# Designing a minibinder against BH2997

A tyrosine on one helix of BH2997, a protein from Halalkalibacterium halodurans, offers a binder both an aromatic ring to lean on and a hydroxyl for hydrogen bonding. The site around it spans helices, short loops and strands. All structures and binding effects described here are computed, and none is measured.

Target sequence: MDVSFVRDYINLVDHLSDALLLVDKTYEFIGMSAEEWGRLSSQEKRGYLQTMADDVIYALGAMQKVRVGESIISYEHQAQAIIVNSANDVAHVIRLK

Starting binder, 77 residues: GFFFLIVFRLAERNGGDLIKPFRNMVKQFKFWKEDVDSEEELRRLKEMFRETVEASLKVAKEEDKEEILRELEEFMR

Predicted structure:
């Protein structure tokens, strides 16, 4: 396994985790209430968001678009990027390269 | 990944009990099933669900396995 591939995946997970933190109602993806989510520390939230990012990347291998919370996450083949589209905000673009 | 990890991460928080996280995962997969755009995507989604169910059954409590298997059967239709 190439070390640069592993580093690229870790960076992808980190960037997607950052985007997921900004998604409205992202906690519904994991079945938490707003109150349960609000009681988590930043470090606890980060851990869950990283696991969610892994699962979203896995799901994008099956489908081009997935709904998470109030956002649609998609993979754009031509851009080689994951797009996080939220109804209320600018799309977040996460390049795989 | 080979299966949906969040179920197991949440089970760790809940003393190893995965049934509530599993039920939530089923709801999420049903949402995605409604959104698929092709038979190929549906086939891949079903395979992903089956893989996660198989992993869940390895650690699930015996009393929960009937429910987990029923959900698999229903989703694969």
């Amino acid at each position: 396994m190439d070390v640069s591939f592993v580093r690229d995946y870790i960076n992808l997970v980190d960037h997607l985790s950052d985007a997921l933190l900004l998604v409205d109602k992202t906690y519904e993806f994991i079945g938490m209430s707003a109150e349960e989510w609000g009681r988590l520390s930043s470090q606890e939230k980060r851990g869950y968001l990283q696991t969610m990012a892994d699962d979203v990347i896995y799901a994008l291998g099956a489908m081009q678009k997935v709904r998470v919370g109030e956002s649609i996450i998609s993979y754009e083949h031509q851009a080689q990027a994951i797009i996080v589209n939220s109804a209320n905000d600018v799309a977040h673009v996460i390049r795989l390269k | 990944g080979f299966f949906f990890l969040i179920v197991f991460r949440l089970a760790e928080r809940n003393g190893g009990d995965l049934i509530k996280p599993f039920r939530n995962m089923v709801k999420q997969f049903k949402f995605w099933k409604e959104d698929v755009d092709s038979e190929e995507e549906l086939r891949r989604l079903k395979e992903m669900f089956r893989e996660t169910v198989e992993a869940s059954l390895k650690v699930a409590k015996e009393e929960d396995k009937e429910e987990i298997l029923r959900e698999l059967e229903e989703f694969m239709r």

That tyrosine is the target's Y58. The binder meets the site with its N-terminal loop and three helices. Every edit is to the binder, and each design is built on and compared with the template, the best design so far.

## R13K and M48Q

R13, in helix 1, only grazes the target's M32, L40 and Y48, while M48, in helix 3, rests on its Y58 and A59. The design scores far below the template.

K13 lies against the target's Y48 and T51, but Q48 merely brushes its M63. The binder shifts, and F4 and L5 let go of the target's D55. A polar amide may suit methionine's hydrophobic patch poorly, though either edit could be responsible.

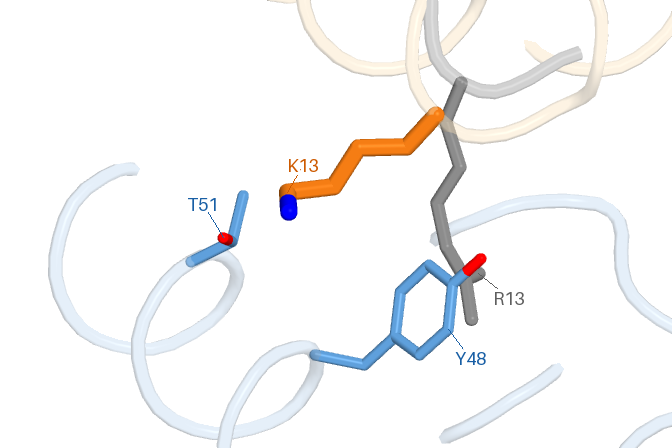
R13K beside the target's Y48 and T51, with the old binder laid onto the new pose, the old side chain gray, the new one orange and target residues blue. Here and below, any dashes link polar atoms that lie close in one sampled model; some don't hold up in repeat predictions, and the text doesn't count them.

## G1A and E41D

The N-terminal G1 is only loosely near the target's Y58. E41, in helix 3, lies along the target's M63 and hydrogen-bonds to its Q64 backbone. Together the edits bring a predicted loss.

A1 remains peripheral, and D41 makes neither of glutamate's contacts. Aspartate, one carbon shorter, probably cannot reach, although its effect is not separated from that of G1A.

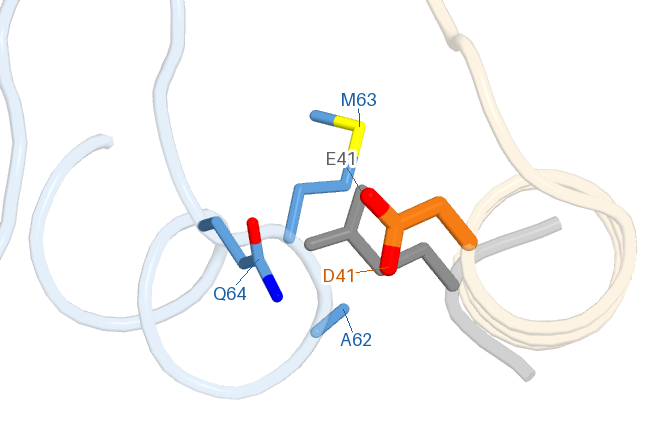
E41D with the target's A62, M63 and Q64.

## I6F and R44E

I6, in helix 1, fits against the target's I30 and T51, and its backbone hydrogen-bonds to the target's D55. R44, in helix 3, leans on the target's A62. The predicted loss is large.

The binder moves, F6 meets the target's F29 and D55 instead, and E44 finds no lasting partner. New salt bridges from R9 to the target's D54 and D55 do not compensate. The bulky ring, the charge reversal or both may be at fault.

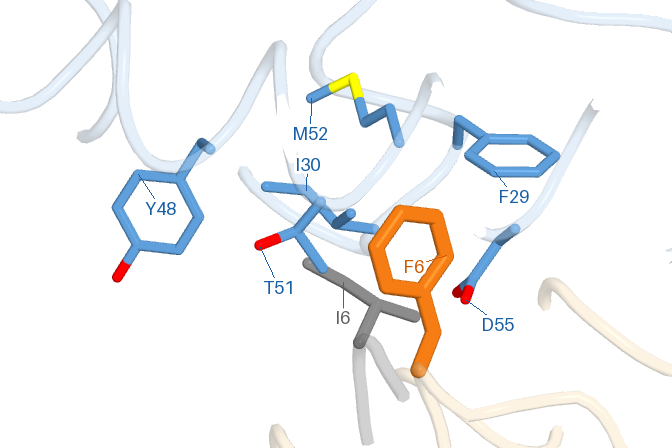
I6F among the target's F29, I30, T51 and D55.

## R44V

Valine alone replaces R44, the arginine that rests on the target's A62. This design scores below the template.

V44 still touches that alanine, so the contacts offer little explanation. Valine gives up both length and charge, and its β-branched shape is less suited to a helix.

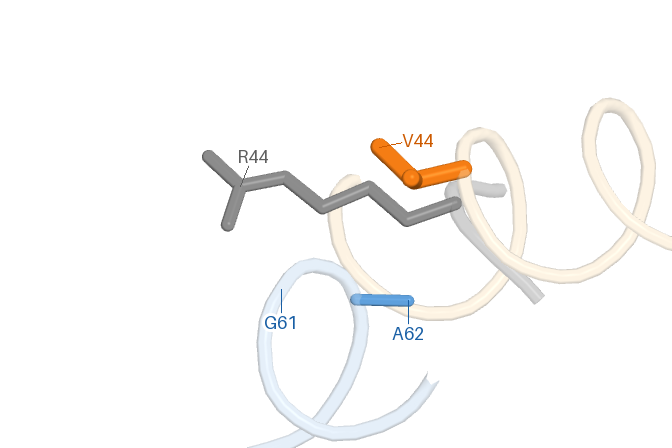
R44V next to the target's G61 and A62.

## R44K

The same arginine beside the target's A62 becomes lysine. The design scores about level with the template, which stays unchanged.

K44 keeps the contact. A long, flexible, positively charged side chain seems sufficient here, with no need for arginine's guanidinium group.

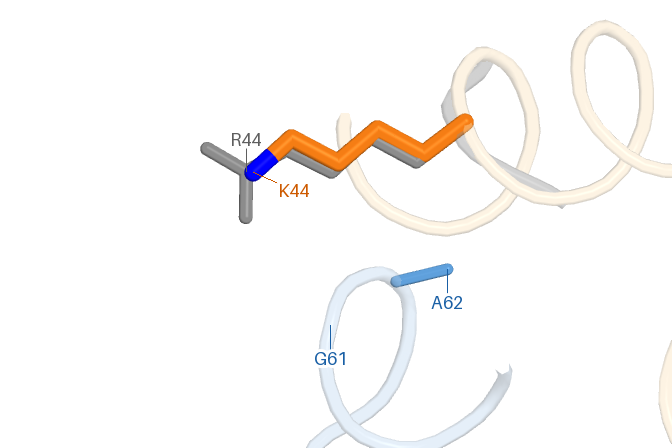
R44K next to the target's G61 and A62.

## L5F

L5, in helix 1, engages the target's D55 through a backbone hydrogen bond. Phenylalanine here gives a predicted loss.

F5 settles against the target's Y58 and the binder shifts, taking F4 off the target's F29 and D55, and I6 off its I30. The new aromatic contact apparently comes at the expense of the neighbours' fit.

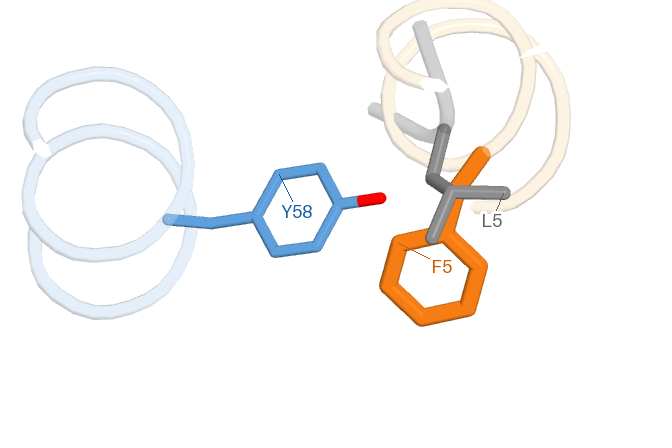
L5F near the target's Y58, with the old binder laid onto the new pose.

## R9Y

R9, in helix 1, runs along the target's G47 and Y48 and hydrogen-bonds to its G47 backbone and to T51. The tyrosine design scores above the template, and R9Y is carried forward.

Y9 covers the same residues without those hydrogen bonds, and R13 now rests on the target's Y48. Glycine leaves a flat stretch of helix surface, which a ring probably covers better than a flexible, charged chain.

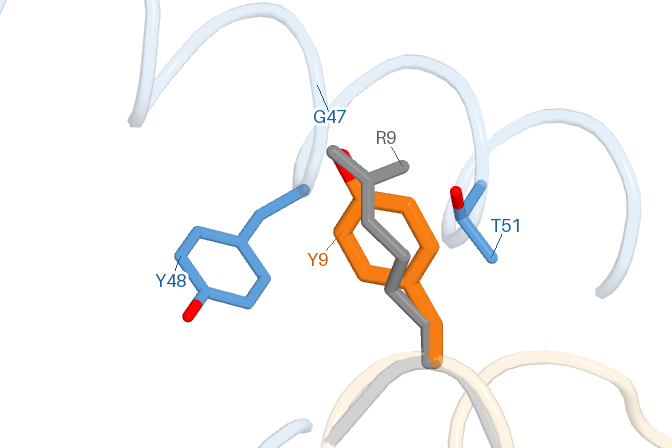
R9Y against the target's G47, Y48 and T51.

## E41L

Leucine replaces E41, which contacts the target's M63 and the backbone of its Q64. The result is a large predicted loss.

The binder can no longer be placed reliably, so there are no new contacts to read. Leucine's side chain cannot hydrogen-bond, which suggests that greasy contact alone is not enough here.

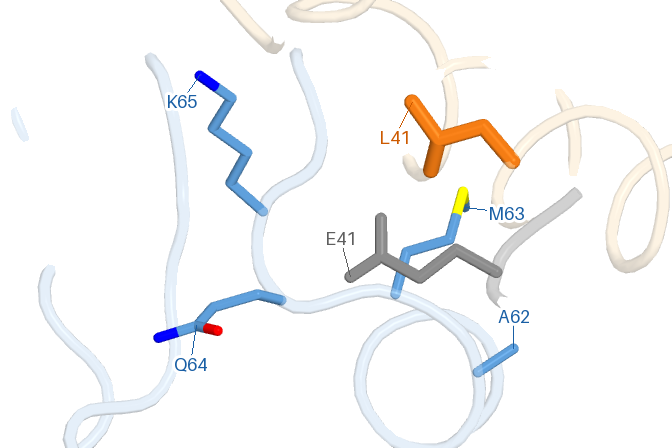
E41L near the target's M63 and Q64, with the variant laid onto the earlier design's pose.

## E41K and L45A

E41, the partner of the target's Q64 backbone, changes along with L45, one turn along helix 3. Both touch the target's M63. This pair scores far below the template.

A45 still reaches that methionine, but K41 only skims the loop. Fresh bonds from W32 and D35 to the target's K65 fail to offset the changes, and this design cannot divide the cost between the edits.

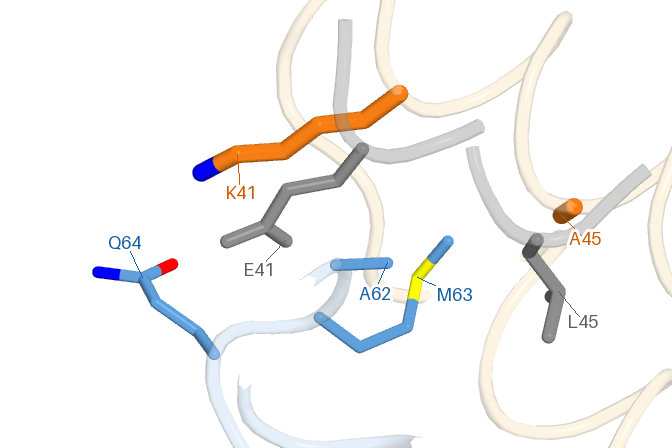
E41K and L45A beside the target's A62, M63 and Q64.

## E41K

E41 becomes lysine on its own, with L45 left beside it on the target's M63. A large predicted loss follows, so this edit needs no help from L45A to do harm.

K41 lacks the hydrogen bond to the target's Q64, and W32 loses its bond to the target's R67 backbone. Aspartate, leucine and lysine together suggest that position 41 needs a hydrogen-bond acceptor with glutamate's reach.

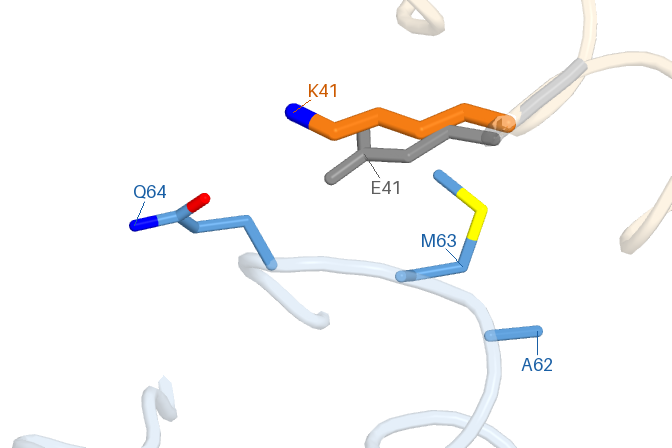
E41K beside the target's A62, M63 and Q64.

## I6K

In the present template, I6 nestles among the target's I30, T51 and M52. With lysine there, the design scores far below the template.

No dependable binding arrangement emerges. Pushing a charge into this largely nonpolar hollow would probably strip it of water without providing a good partner.

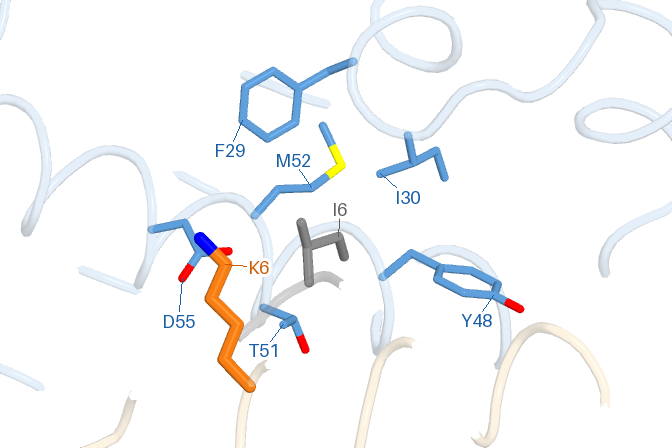
I6K near the target's I30, T51 and M52, with the variant laid onto the earlier design's pose.

## Q28Y

Q28, in helix 2, touches the target's F29 and hydrogen-bonds to its R67 backbone. Tyrosine brings a large predicted loss.

The modelled placement is too uncertain to interpret. A rigid ring may simply be too big for the space glutamine occupies.

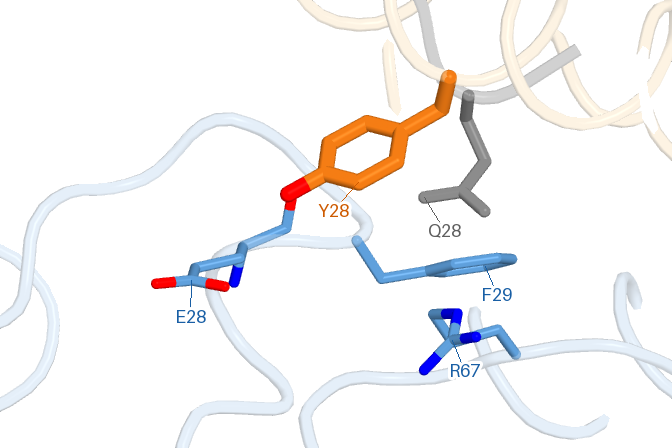
Q28Y with the target's E28, F29 and R67.

## R44F

Phenylalanine takes the place of R44 against the target's A62. The design scores below the template.

F44 touches more of the target, adding Y58 and M63, while N24 switches its hydrogen bond from the target's F29 backbone to that of I30. Wider contact is no guarantee of a gain. As with valine, the missing charge or flexibility may matter.

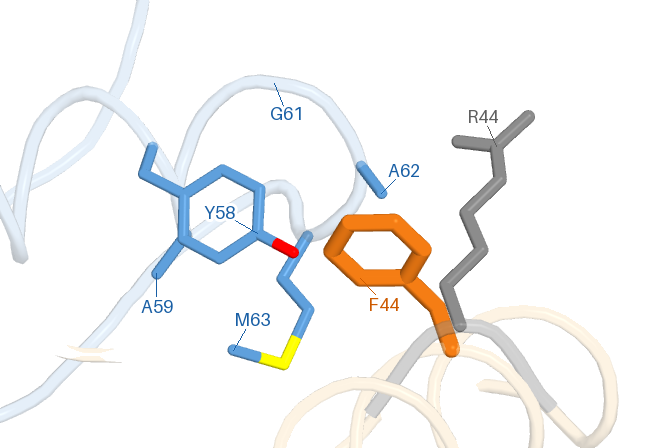
R44F among the target's Y58, A62 and M63.

## Y9L

Y9, which spans the target's G47, Y48 and T51, becomes leucine. The outcome is a predicted loss.

L9 holds only the threonine, and Q28 and W32 come away from the target's F29. The ring's breadth, beyond hydrophobicity alone, seems to be what suits this patch.

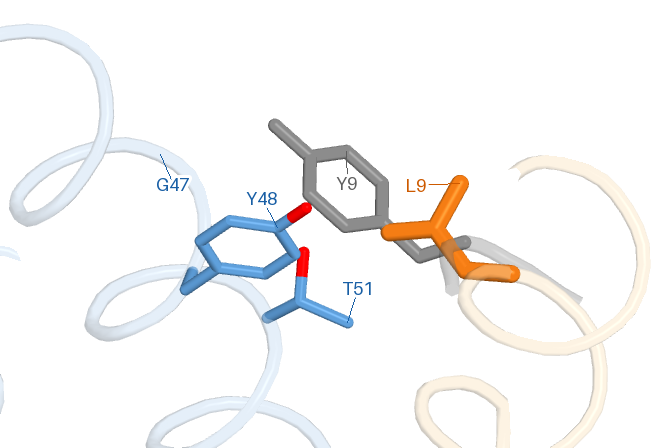
Y9L against the target's G47, Y48 and T51.

## N24L and R44Q

N24, in helix 2, hydrogen-bonds to the target's F29 backbone and sits against its G31, and R44 leans on its A62. Changing both puts the design far below the template.

L24 touches the target's I30 and G31 but forfeits the hydrogen bond, while Q44 makes no consistent contact. Y9 also leaves the target's G47, and L10 its Y48. Either edit could account for the predicted loss.

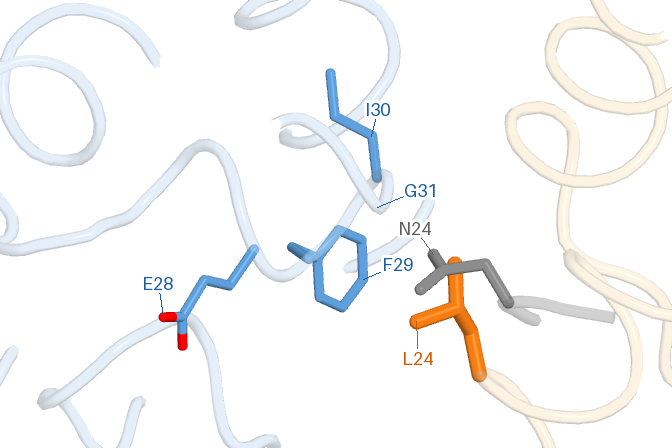
N24L beside the target's F29, I30 and G31.

## F4L

F4, in the N-terminal loop, lies among the target's F29, D55 and Y58. Shrinking it to leucine produces a large predicted loss.

L4 has no stable contact, and the backbone hydrogen bonds from F2 to the target's Y58 and from L5 to its D55 disappear. The ring probably anchors the loop and so positions its backbone.

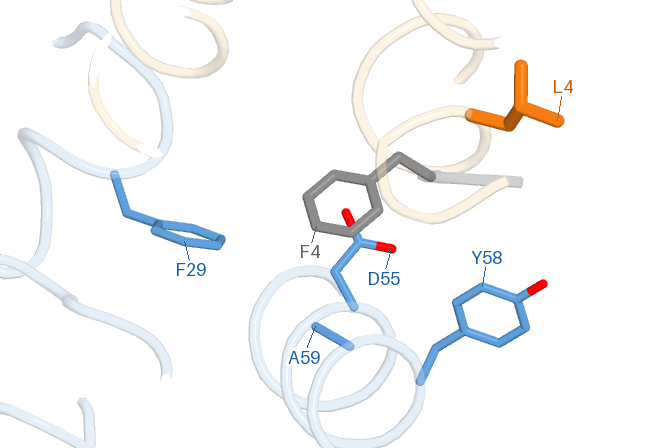
F4L among the target's F29, D55, Y58 and A59.

## D35L

D35, in helix 2, forms a salt bridge with the target's R67 in the starting design, but in the template only brushes its K65. Leucine yields a predicted gain, and D35L joins the template.

L35 lies against the target's V66, R67 and I72, while Q28 exchanges its bond to the target's R67 backbone for one to that of E28. Despite their charged residues, these strands offer nonpolar surface, including arginine's stem, which leucine seems to use better than a loosely paired aspartate.

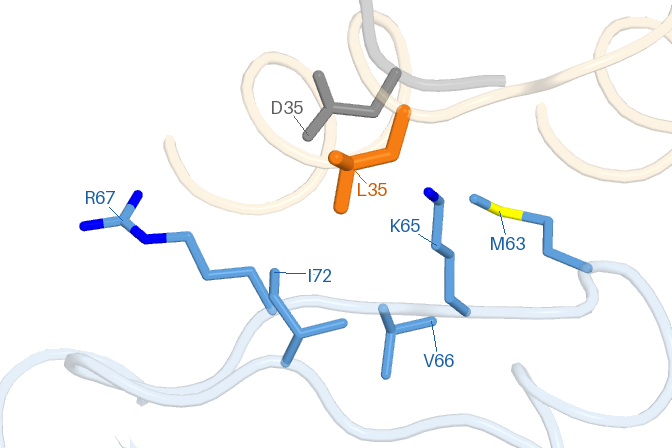
D35L against the target's K65, V66, R67 and I72.

## F29M and F31I

Both edits fall in helix 2, where the binder's F29 has no regular target contact and F31 just skims the target's R67. The design scores above the template, and both edits are kept.

I31 now rests on that arginine, while M29 stays out of the interface. A closer fit at position 31 is plausible, but methionine could also help within the binder, so neither edit can take the credit alone.

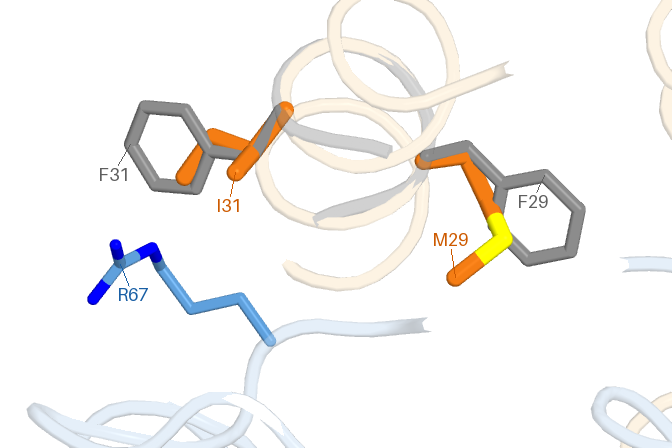
F31I and F29M, with the target's R67.

## Y9L and L35F

Y9 covers the target's G47, Y48 and T51, and L35 now lies across its K65, V66, R67 and I72. The combination gives a predicted loss.

F35 keeps leucine's partners, whereas L9 misses the target's G47. Y9L alone also scores below its own, earlier template, so it may explain the result, leaving the effect of L35F unsettled.

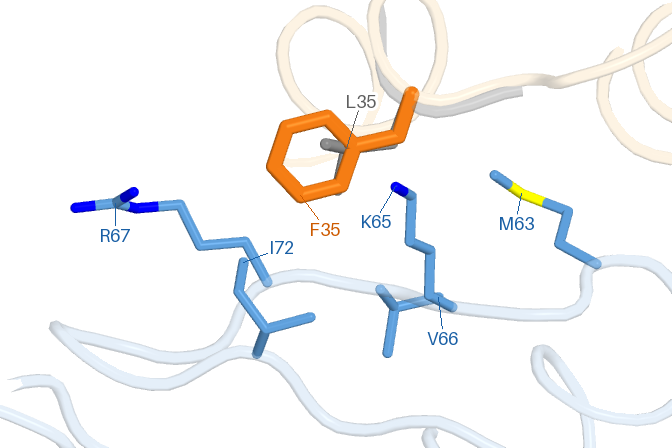
L35F against the target's K65, V66, R67 and I72.

## What BH2997 wants from a binder

The best design carries R9Y, F29M, F31I and D35L, and scores far above the start, with a confidently modelled interface.

Final sequence: GFFFLIVFYLAERNGGDLIKPFRNMVKQMKIWKELVDSEEELRRLKEMFRETVEASLKVAKEEDKEEILRELEEFMR

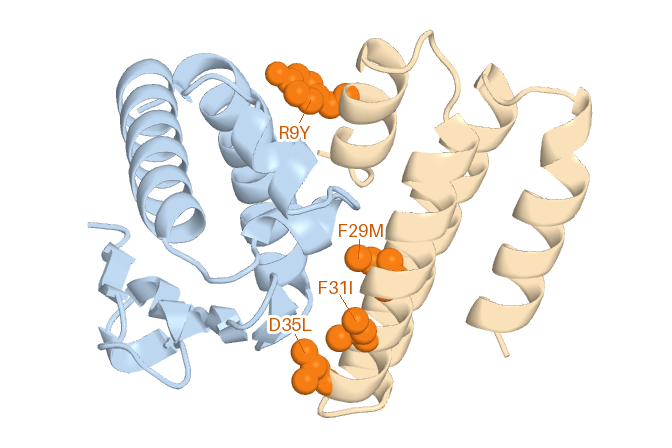
The whole final complex, with the target pale blue, the binder pale orange and side chains that differ from the start as orange spheres.

Along the target's helices, the predictions favor well-fitted aromatic and nonpolar side chains. These are phenylalanine at binder position 4 beside the target's Y58, isoleucine at 6 among its I30, T51 and M52, and tyrosine at 9 over its G47 and Y48. Backbone hydrogen bonds from L5 and I6 to the target's D55 accompany them.

On the target's strands, they favor leucine at binder position 35, with I31 as a less certain contributor. W32 links the target's F29 and A59 to its V66 and R67, though no edit tests it. N24 and M48 also hold interface positions, but are changed only alongside other edits.

Where the target presents backbone, polar residues are preferred: glutamate at binder position 41 for the target's Q64, and arginine or lysine at 44 by its A62.

The predictions argue against leucine at 4 or 9, a positive charge at 6, rings at 5, 28 or 44, and giving up E41. Extra hydrophobic contact appears to pay only where it fits without dislodging the binder's existing anchors.